Editing a nanobody against a Balneolaceae acyl-CoA thioesterase

The target is an acyl-CoA thioesterase from Balneolaceae: MGYVYNGRYLEYFEAARTEMIRSYGLSYRNMEDEGIMLPVINAELEYKSPVFYDEEINIKVLLYEVPVARLVTYYKVVANERQKLCVEGKVVLCFMDEETRRPIRAPKFFLDSIPNFSK

The starting nanobody, numbered sequentially along its chain: QVQLVETGGGLVQAGGSLRLSCAASGRTDRITAMAWFRQAPGTEREFVALISYGGIPEYADSVKGRFVISRDNDKNMAYLQMNSLKSEDTAIYYCGAGDYFIFYGRYYANEYDYWGQGTQVTVSS

Predicted structure:
Amino acid sequence: MGYVYNGRYLEYFEAARTEMIRSYGLSYRNMEDEGIMLPVINAELEYKSPVFYDEEINIKVLLYEVPVARLVTYYKVVANERQKLCVEGKVVLCFMDEETRRPIRAPKFFLDSIPNFSK
Amino acid sequence: QVQLVETGGGLVQAGGSLRLSCAASGRTDRITAMAWFRQAPGTEREFVALISYGGIPEYADSVKGRFVISRDNDKNMAYLQMNSLKSEDTAIYYCGAGDYFIFYGRYYANEYDYWGQGTQVTVSS
């Protein structure tokens, strides 16, 4: 097999997103302790170029929109040696109350932790 | 656009200390990690340390235990406290930043978009 399978990128995005959240001093554990879930509700990928199986990649996670009920995350997968943009991704998550299972607004502690989102 | 300005470099004897500062200005609301790299003549920029927005540091093995990185998000400043300096630490030190989170590649200079002009650190015996 010479290429990374297309489904693998969603796993990469989840790992990258988890570490990005941690980099702001947050975690999924912190949100669970507050009774908040953040499930994925949509994912879109554009495959521009294959990534070879043994190739090193860099994954960039970008945040633009300030969330109300949804956190929209964007991804770029770049082949390191070739400096080639291989995949673009968009993953949408929804803030939800764990007990009621209903959408909620992004909690203040989340917004305050991420500079793009604080005012 | 983000502008970065490094200060605090200079000449110091081996075993001594220096504190570098990096001031960010412009569109600083999107800066995620701030990082220090260094470059000696004839080499590529080498990762030294980085600090996440939330204050989580990472260090190159060659400086771990001797250097301490910190940041002040209110002032858009990053600091590098360099202790127990060695002649091998002689280099131009560059502050780097990006407006996105880098996964897997955050130790590579080419993944950072914004750079200062650098500050010279010279360690003499």
């Amino acid at each position: 097999m010479g290429y990374v399978y297309n489904g693998r990128y969603l796993e990469y995005f989840e790992a990258a997103r988890t570490e990005m959240i941690r980099s702001y001093g947050l975690s999924y554990r912190n949100m669970e302790d507050e009774g908040i879930m953040l499930p994925v509700i949509n994912a879109e990928l554009e495959y521009k170029s294959p990534v070879f199986y043994d190739e090193e990649i860099n994954i960039k996670v970008l945040l633009y929109e300030v969330p109300v009920a949804r956190l929209v995350t964007y991804y770029k997968v770049v082949a390191n040696e070739r400096q080639k943009l291989c995949v673009e991704g968009k993953v949408v998550l929804c803030f939800m109350d764990e007990e009621t299972r209903r959408p909620i607004r992004a909690p203040k502690f989340f917004l305050d932790s991420i500079p793009n989102f604080s005012k | 656009q983000v502008q970065l300005v490094e200060t605090g470099g200079g000449l110091v004897q081996a075993g001594g200390s220096l504190r570098l500062s990096c001031a960010a200005s412009g569109r600083t609301d999107r800066i995620t990690a701030m990082a220090w790299f260094r470059q000696a003549p004839g080499t590529e920029r080498e990762f030294v340390a980085l600090i996440s927005y939330g204050g989580i540091p990472e260090y190159a093995d060659s400086v771990k235990g001797r250097f301490v990185i910190s940041r002040d998000n209110d002032k858009n400043m990053a600091y590098l406290q360099m202790n127990s300096l060695k002649s091998e630490d002689t280099a131009i030190y560059y502050c780097g930043a990006g407006d996105y989170f880098i996964f897997y590649g955050r130790y590579y200079a080419n993944e950072y978009d914004y750079w200062g002009q650098g500050t010279q650190v010279t360690v003499s015996s």

All structures and binding effects here are computed predictions rather than measurements.

Round 1. We begin with Y53D in CDR2 of the starting design, our template. The predicted call is reduced binding. Binder Y53 rests against target Y24 and P115, and with aspartate there the model cannot place the nanobody reliably. A short, charged side chain is probably a poor substitute for a ring on this nonpolar surface. The template stays.

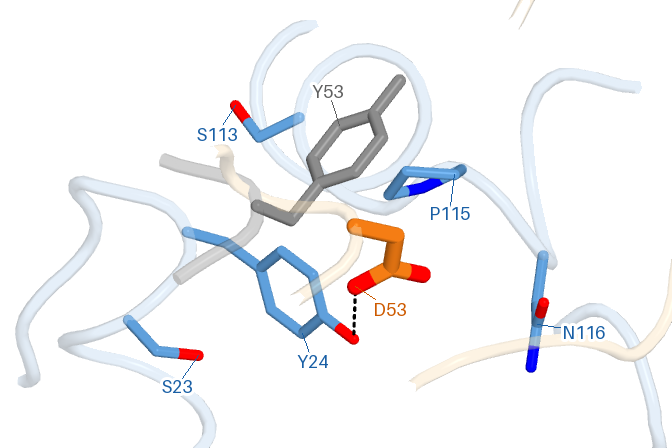
Y53D near target Y24 and P115, with the old side chain in gray, the new one in orange and target residues in blue. Only one of the repeated predictions is pictured each time, with dashes for its possible hydrogen bonds; the discussion ignores those that don't recur across predictions.

Round 2. If the binder undergoes R30K/F103W/N110P, its complex is predicted to form less readily. In the template, CDR1 residue R30 leans on target Y64. In CDR3, F103 lies against target A15, A16, E19 and I59, and N110 grazes target N80 and Q83. The variant has no dependable docking arrangement. Tryptophan may be too bulky or proline too rigid, but their effects cannot be separated, and all three edits are dropped.

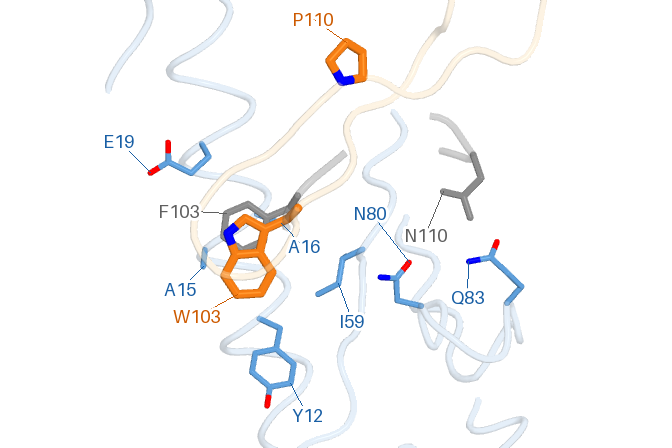
F103W and N110P with target A15, A16, E19, I59, N80 and Q83.

Round 3. Once D29G/T32Y is made in CDR1, the binder is expected to grip the target more tightly than the template does. Binder T32 only brushes target Y24, whereas Y32 settles against target S23 and Y24 and hydrogen-bonds to S23. Binder G29, like the aspartate before it, skims the target's C-terminal loop, and binder Y53 gains contact with target I114. Tyrosine's longer reach is a plausible benefit, though glycine may share the credit. This becomes the template.

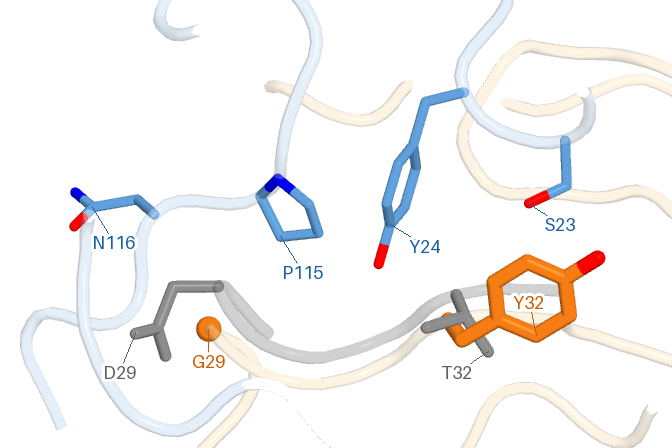
T32Y and D29G with target S23, Y24, P115 and N116.

Round 4. Next comes G29K/I56V/F101S. The predicted call is greatly reduced binding, with no trustworthy model of the complex. Binder F101 in CDR3 normally nestles among target E19, M20, S23 and V61, sharing a backbone hydrogen bond with V61. Serine could not fill that space. However, the variant also shortens binder I56, which touches target S23, and puts a long, charged side chain at 29, so the cause is uncertain. We keep the template.

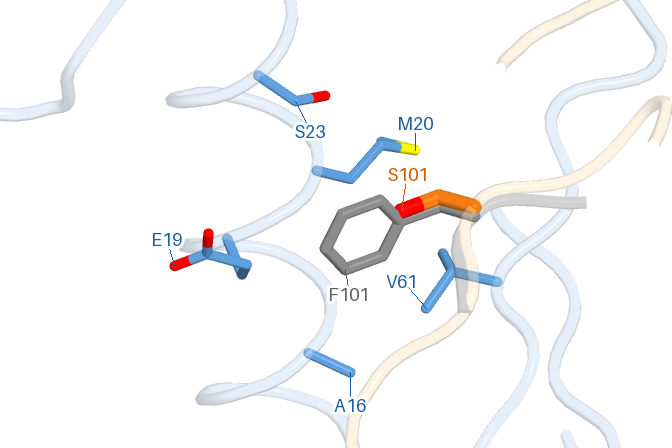
F101S with target A16, E19, M20, S23 and V61.

Round 5. With Y100S/F101Y, the complex is predicted to form far less readily. Binder Y100 lies across target K60 and L62, a surface that serine is too small to cover. At binder position 101, tyrosine keeps the ring but brings a hydroxyl toward the nonpolar target M20 and V61. Either could explain why the model finds no convincing fit, and neither is kept.

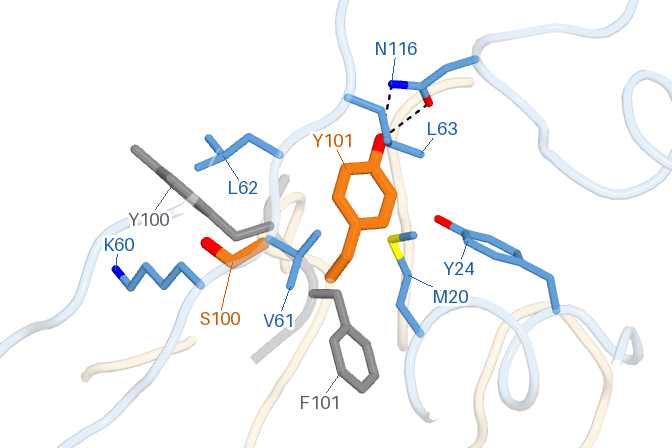
F101Y and Y100S with target M20, K60, V61 and L62.

Round 6. Once R30Y/Y32E/E111Q is made, the binder is expected to hold on about as tightly as the template. Binder Y30 keeps arginine's contact with target F117 but loses Y64. Binder E32 gives up the ring contacts and hydrogen-bonds to target Y24 instead of S23, while binder S52 and G54 also release S23. In CDR3, Q111 retains the hydrogen bond to target N58 but loses the salt bridge to K60. Gains and losses may cancel, and the template is unchanged.

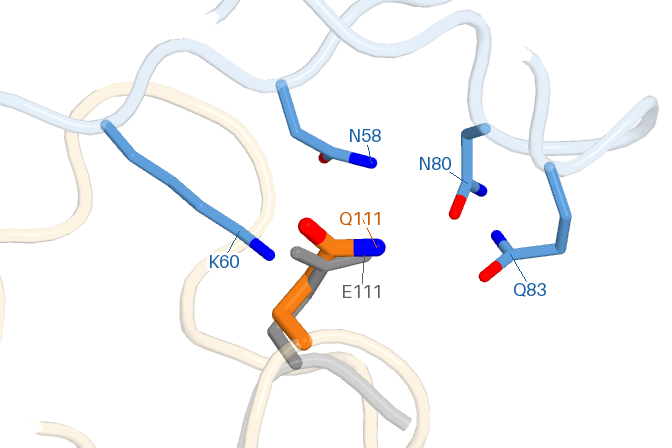
E111Q with target N58, K60, N80 and Q83.

Round 7. We turn to G29D/Y108P. The predicted call is much weaker binding, and the nanobody's placement becomes uncertain. Binder Y108 in CDR3 touches and hydrogen-bonds to target E56. Proline cannot offer that bond and restricts the backbone, which may distort the loop. Restoring aspartate at binder position 29 could also contribute. Both edits are discarded.

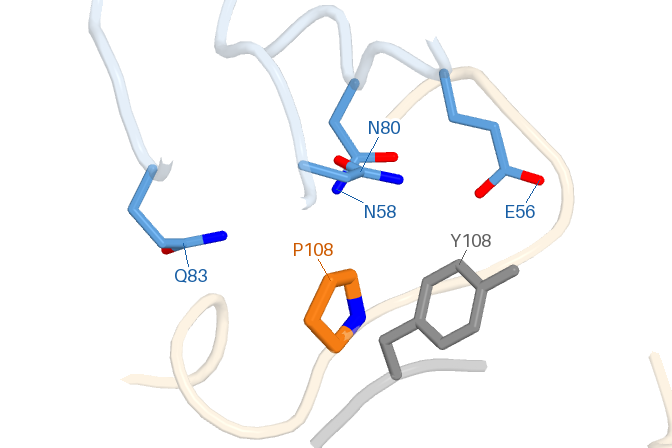
Y108P with target E56, N58, N80 and Q83.

Round 8. If the binder undergoes E111N, the complex is predicted to form more readily. Binder E111 rests on target N58, hydrogen-bonds to it and forms a salt bridge with target K60. Asparagine keeps only the hydrogen bond, so the contacts do not explain the gain. A salt bridge need not be an asset, since charged groups pay a price for shedding water. N111 enters the template.

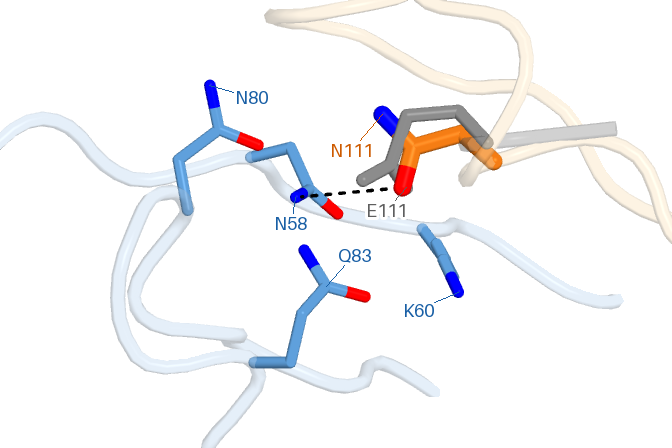
E111N with target N58, K60, N80 and Q83.

Round 9. Once F101L/N110K/N111S is made, the binder is expected to grip more loosely than the template. Binder L101 keeps the backbone bond to target V61 and still meets E19 and M20, but it no longer fits snugly against S23 and V61. Binder K110 moves onto target Q83, S111 preserves the bond to target N58, and R30 loses target F117. Leucine may underfill the phenylalanine site, though this round does not isolate it. The template stands.

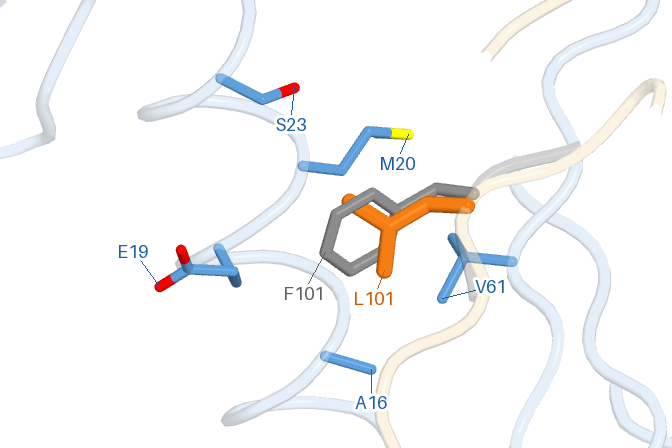
F101L with target A16, E19, M20, S23 and V61.

Round 10. Now we try G98R/F103N/Y104G in CDR3. The predicted call is enhanced binding. Binder N103 gives up phenylalanine's contacts with target A15, A16 and E19, but keeps the backbone pairing with target I59 and adds a hydrogen bond to that residue's backbone. An amide suits the exposed edge of a strand. Binder G104 loses tyrosine's contacts along target I57 to I59, and position 98 makes no lasting contact before or after.

Nearby, binder F101 gains target A16 and binder I102 gains target N58 and K60, while binder S52 and G54 let go of target S23. Removing the two rings may let CDR3 sit closer to the strand. All three edits are carried forward.

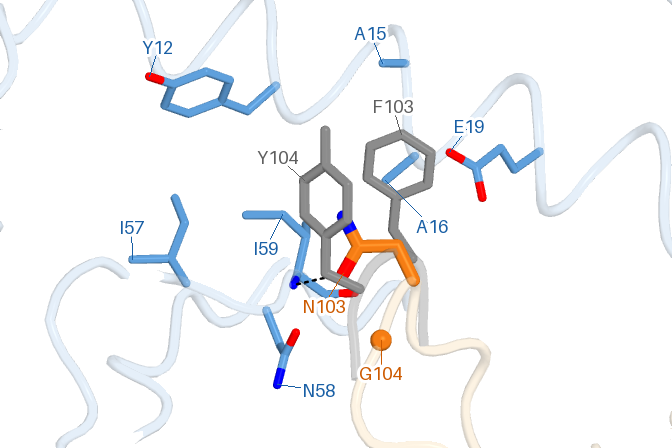
F103N and Y104G with target A15, A16, E19, I57, N58 and I59.

Round 11. With G29H/Y32L, the complex is predicted to form less readily. In the current template, binder G29 makes a backbone hydrogen bond with target K119, which H29 trades for contact with target F117. Binder L32 shifts to target P115, abandoning Y24 and the hydrogen bond to S23. Binder S52 and G54 recover S23, while F101 loses target A16. The lost CDR1 bonds may outweigh these gains. The template stays.

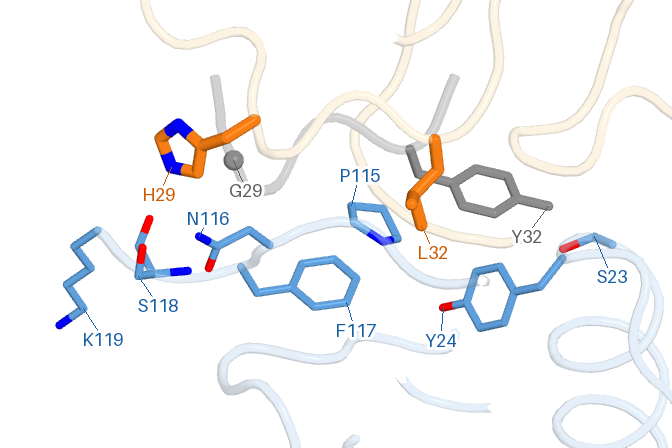
G29H and Y32L with target S23, Y24, P115, F117 and K119.

Round 12. Once Y53D is made in this newer background, the binder is expected to grip far more loosely than the template. Aspartate still reaches target Y24 and P115 but loses I114. Binder R30 and I56 also slip off target F117 and S23 respectively, although binder Y100 gains a hydrogen bond to target K60. Together with round 1, this suggests that the patch needs a large, uncharged partner. Y53 is retained.

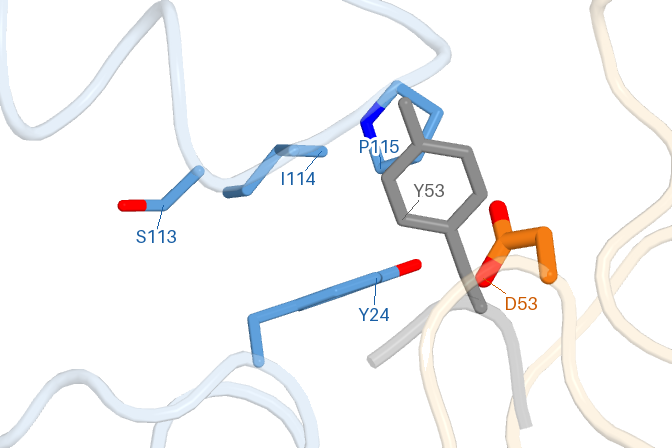
Y53D with target Y24, S113, I114 and P115.

Round 13. Here we test the reversion N103F. The predicted call is sharply reduced binding. Binder F103 regains target A16 and E19 and keeps the backbone pairing with I59, but loses asparagine's additional hydrogen bond. New contacts from binder S52 and F101 to target S23 do not compensate. This single edit shows that asparagine matters to the prediction in the remodelled loop, probably by satisfying the target's backbone. N103 stays.

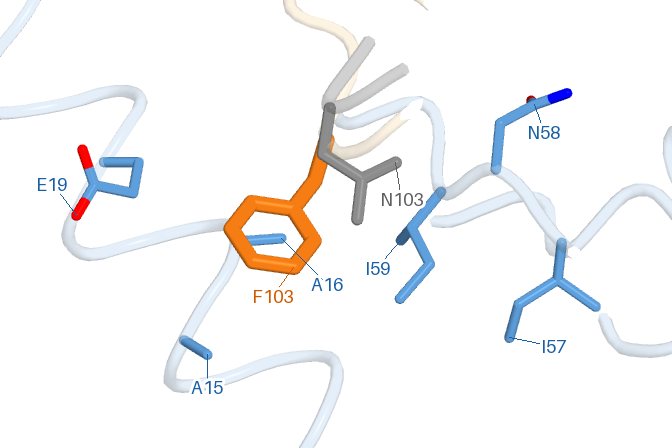
N103F with target A16, E19, I57, N58 and I59.

Round 14. If the binder undergoes G104S, the complex is predicted to form about as readily. Binder G104 only skims target N58, while serine hydrogen-bonds to N58 and to the backbone of target I57. These bonds may merely replace ones made with water. Either small residue seems acceptable, and the template keeps glycine.

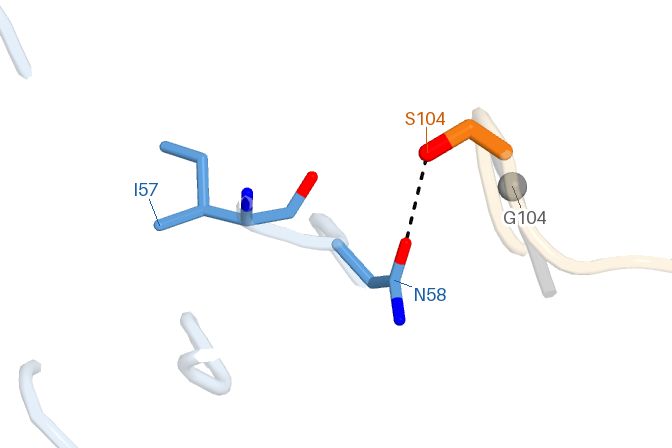
G104S with target I57 and N58.

Round 15. Once I102T/Y108E is made in CDR3, the binder is expected to grip more tightly than the template. Binder I102 presses against target N58 and K60, whereas threonine touches that strand only lightly. Binder position 108 just grazes target N80 with either side chain. The contacts offer no clear explanation, though more polar residues may suit these polar surroundings. The pair joins the template.

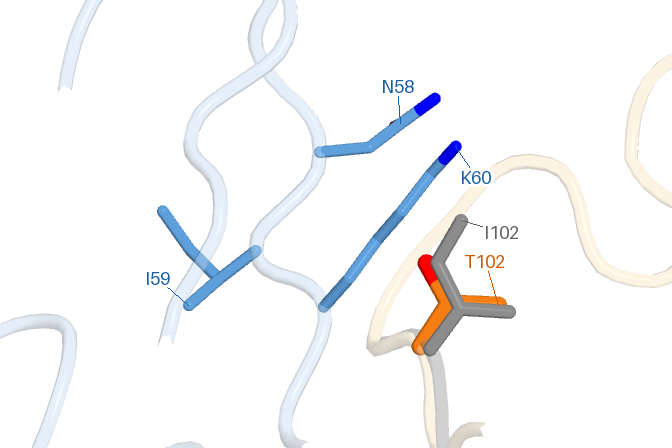
I102T with target N58, I59 and K60.

Round 16. We next look at Y32H. The predicted call is essentially no change in binding. Like tyrosine, binder H32 hydrogen-bonds to target S23 and lies against Y24, so a smaller polar ring appears able to do the same job. Binder S52 and G54 pick up target S23, and Y53 gains target S113, without a net benefit. The template keeps Y32.

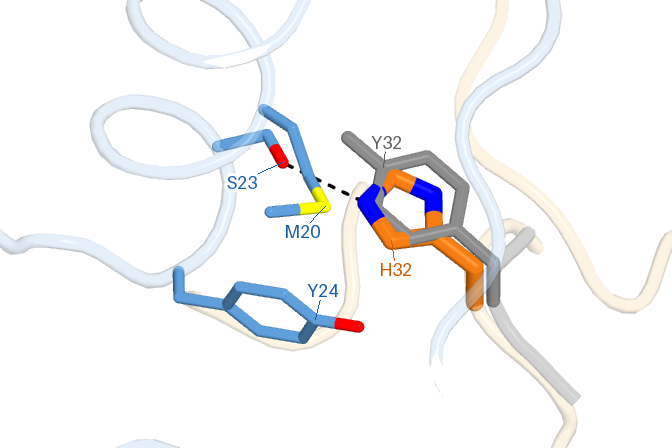
Y32H with target M20, S23 and Y24.

Round 17. With N103F/N111A, the complex is predicted to form far less readily. Binder F103 again meets target A16 and E19, but of its links to I59 only the backbone pairing survives. Binder A111 loses asparagine's now faint contacts with target N58 and K60. Round 13 suggests that N103F could account for much of the loss, leaving alanine's share unknown. Neither edit is adopted.

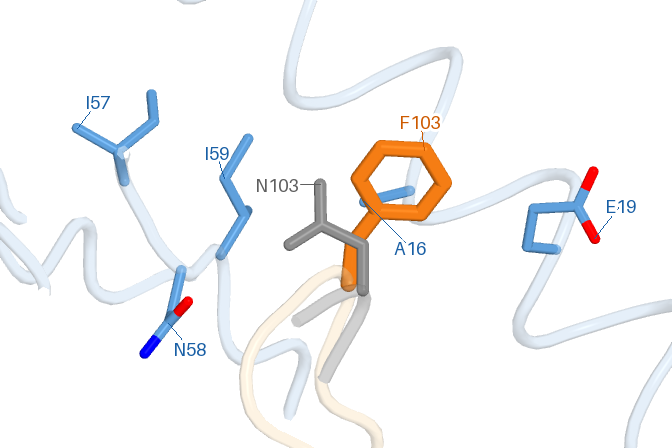
N103F with target A16, E19, N58 and I59.

Round 18. Once F101E/N111Y is made, the binder is expected to grip far more loosely than the template, and no reliable complex emerges. Binder F101 sits among target A16, E19, M20 and V61. Glutamate would bring a charge into this largely nonpolar site, beside the like-charged target E19. Tyrosine at binder position 111 might also crowd target N58 and K60. The template is unchanged.

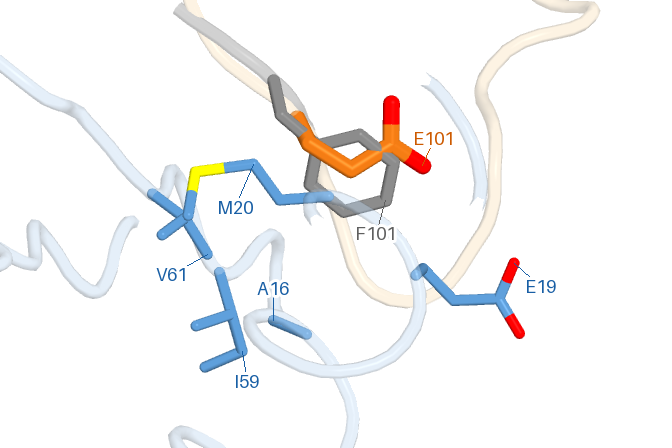
F101E with target A16, E19, M20, I59 and V61.

The best design overall is the round 15 template, carrying D29G/T32Y/G98R/I102T/F103N/Y104G/Y108E/E111N. It is predicted to bind far better than the start, with a confidently modelled interface.

Its sequence is: QVQLVETGGGLVQAGGSLRLSCAASGRTGRIYAMAWFRQAPGTEREFVALISYGGIPEYADSVKGRFVISRDNDKNMAYLQMNSLKSEDTAIYYCGARDYFTNGGRYEANNYDYWGQGTQVTVSS

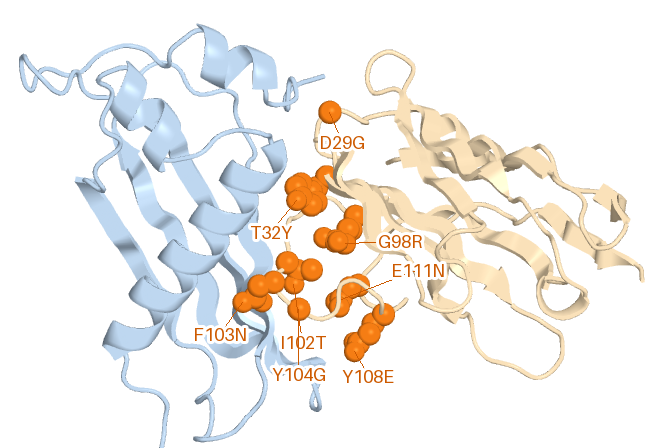
The whole final complex, with the target in pale blue, the binder in pale orange and side chains that differ from the start as orange spheres.

The predictions favor a CDR3 that pairs with the target's strand at I59 and V61. Binder position 103 does best with asparagine, whose amide can bond to the target backbone. Binder F101 fills the site among target A16, E19, M20 and V61, and Y100 covers target K60 and L62. Every variant replacing either ring fares worse, although always alongside other edits. Glycine or serine suits binder position 104, and neutral asparagine is preferred to glutamate at 111.

In the other loops, the predictions favor binder Y53 against target Y24, I114 and P115, and tyrosine or histidine at 32 against target S23 and Y24. Binder R30 on target Y64 and I56 on target S23 add support, as does the backbone bond from binder G29 to target K119. The clearest things to avoid are aspartate at binder position 53 and a return to phenylalanine at 103 in the remodelled loop. More tentatively, the predictions argue against polar or smaller residues at 101, side chains at 29 and prolines at 108 or 110.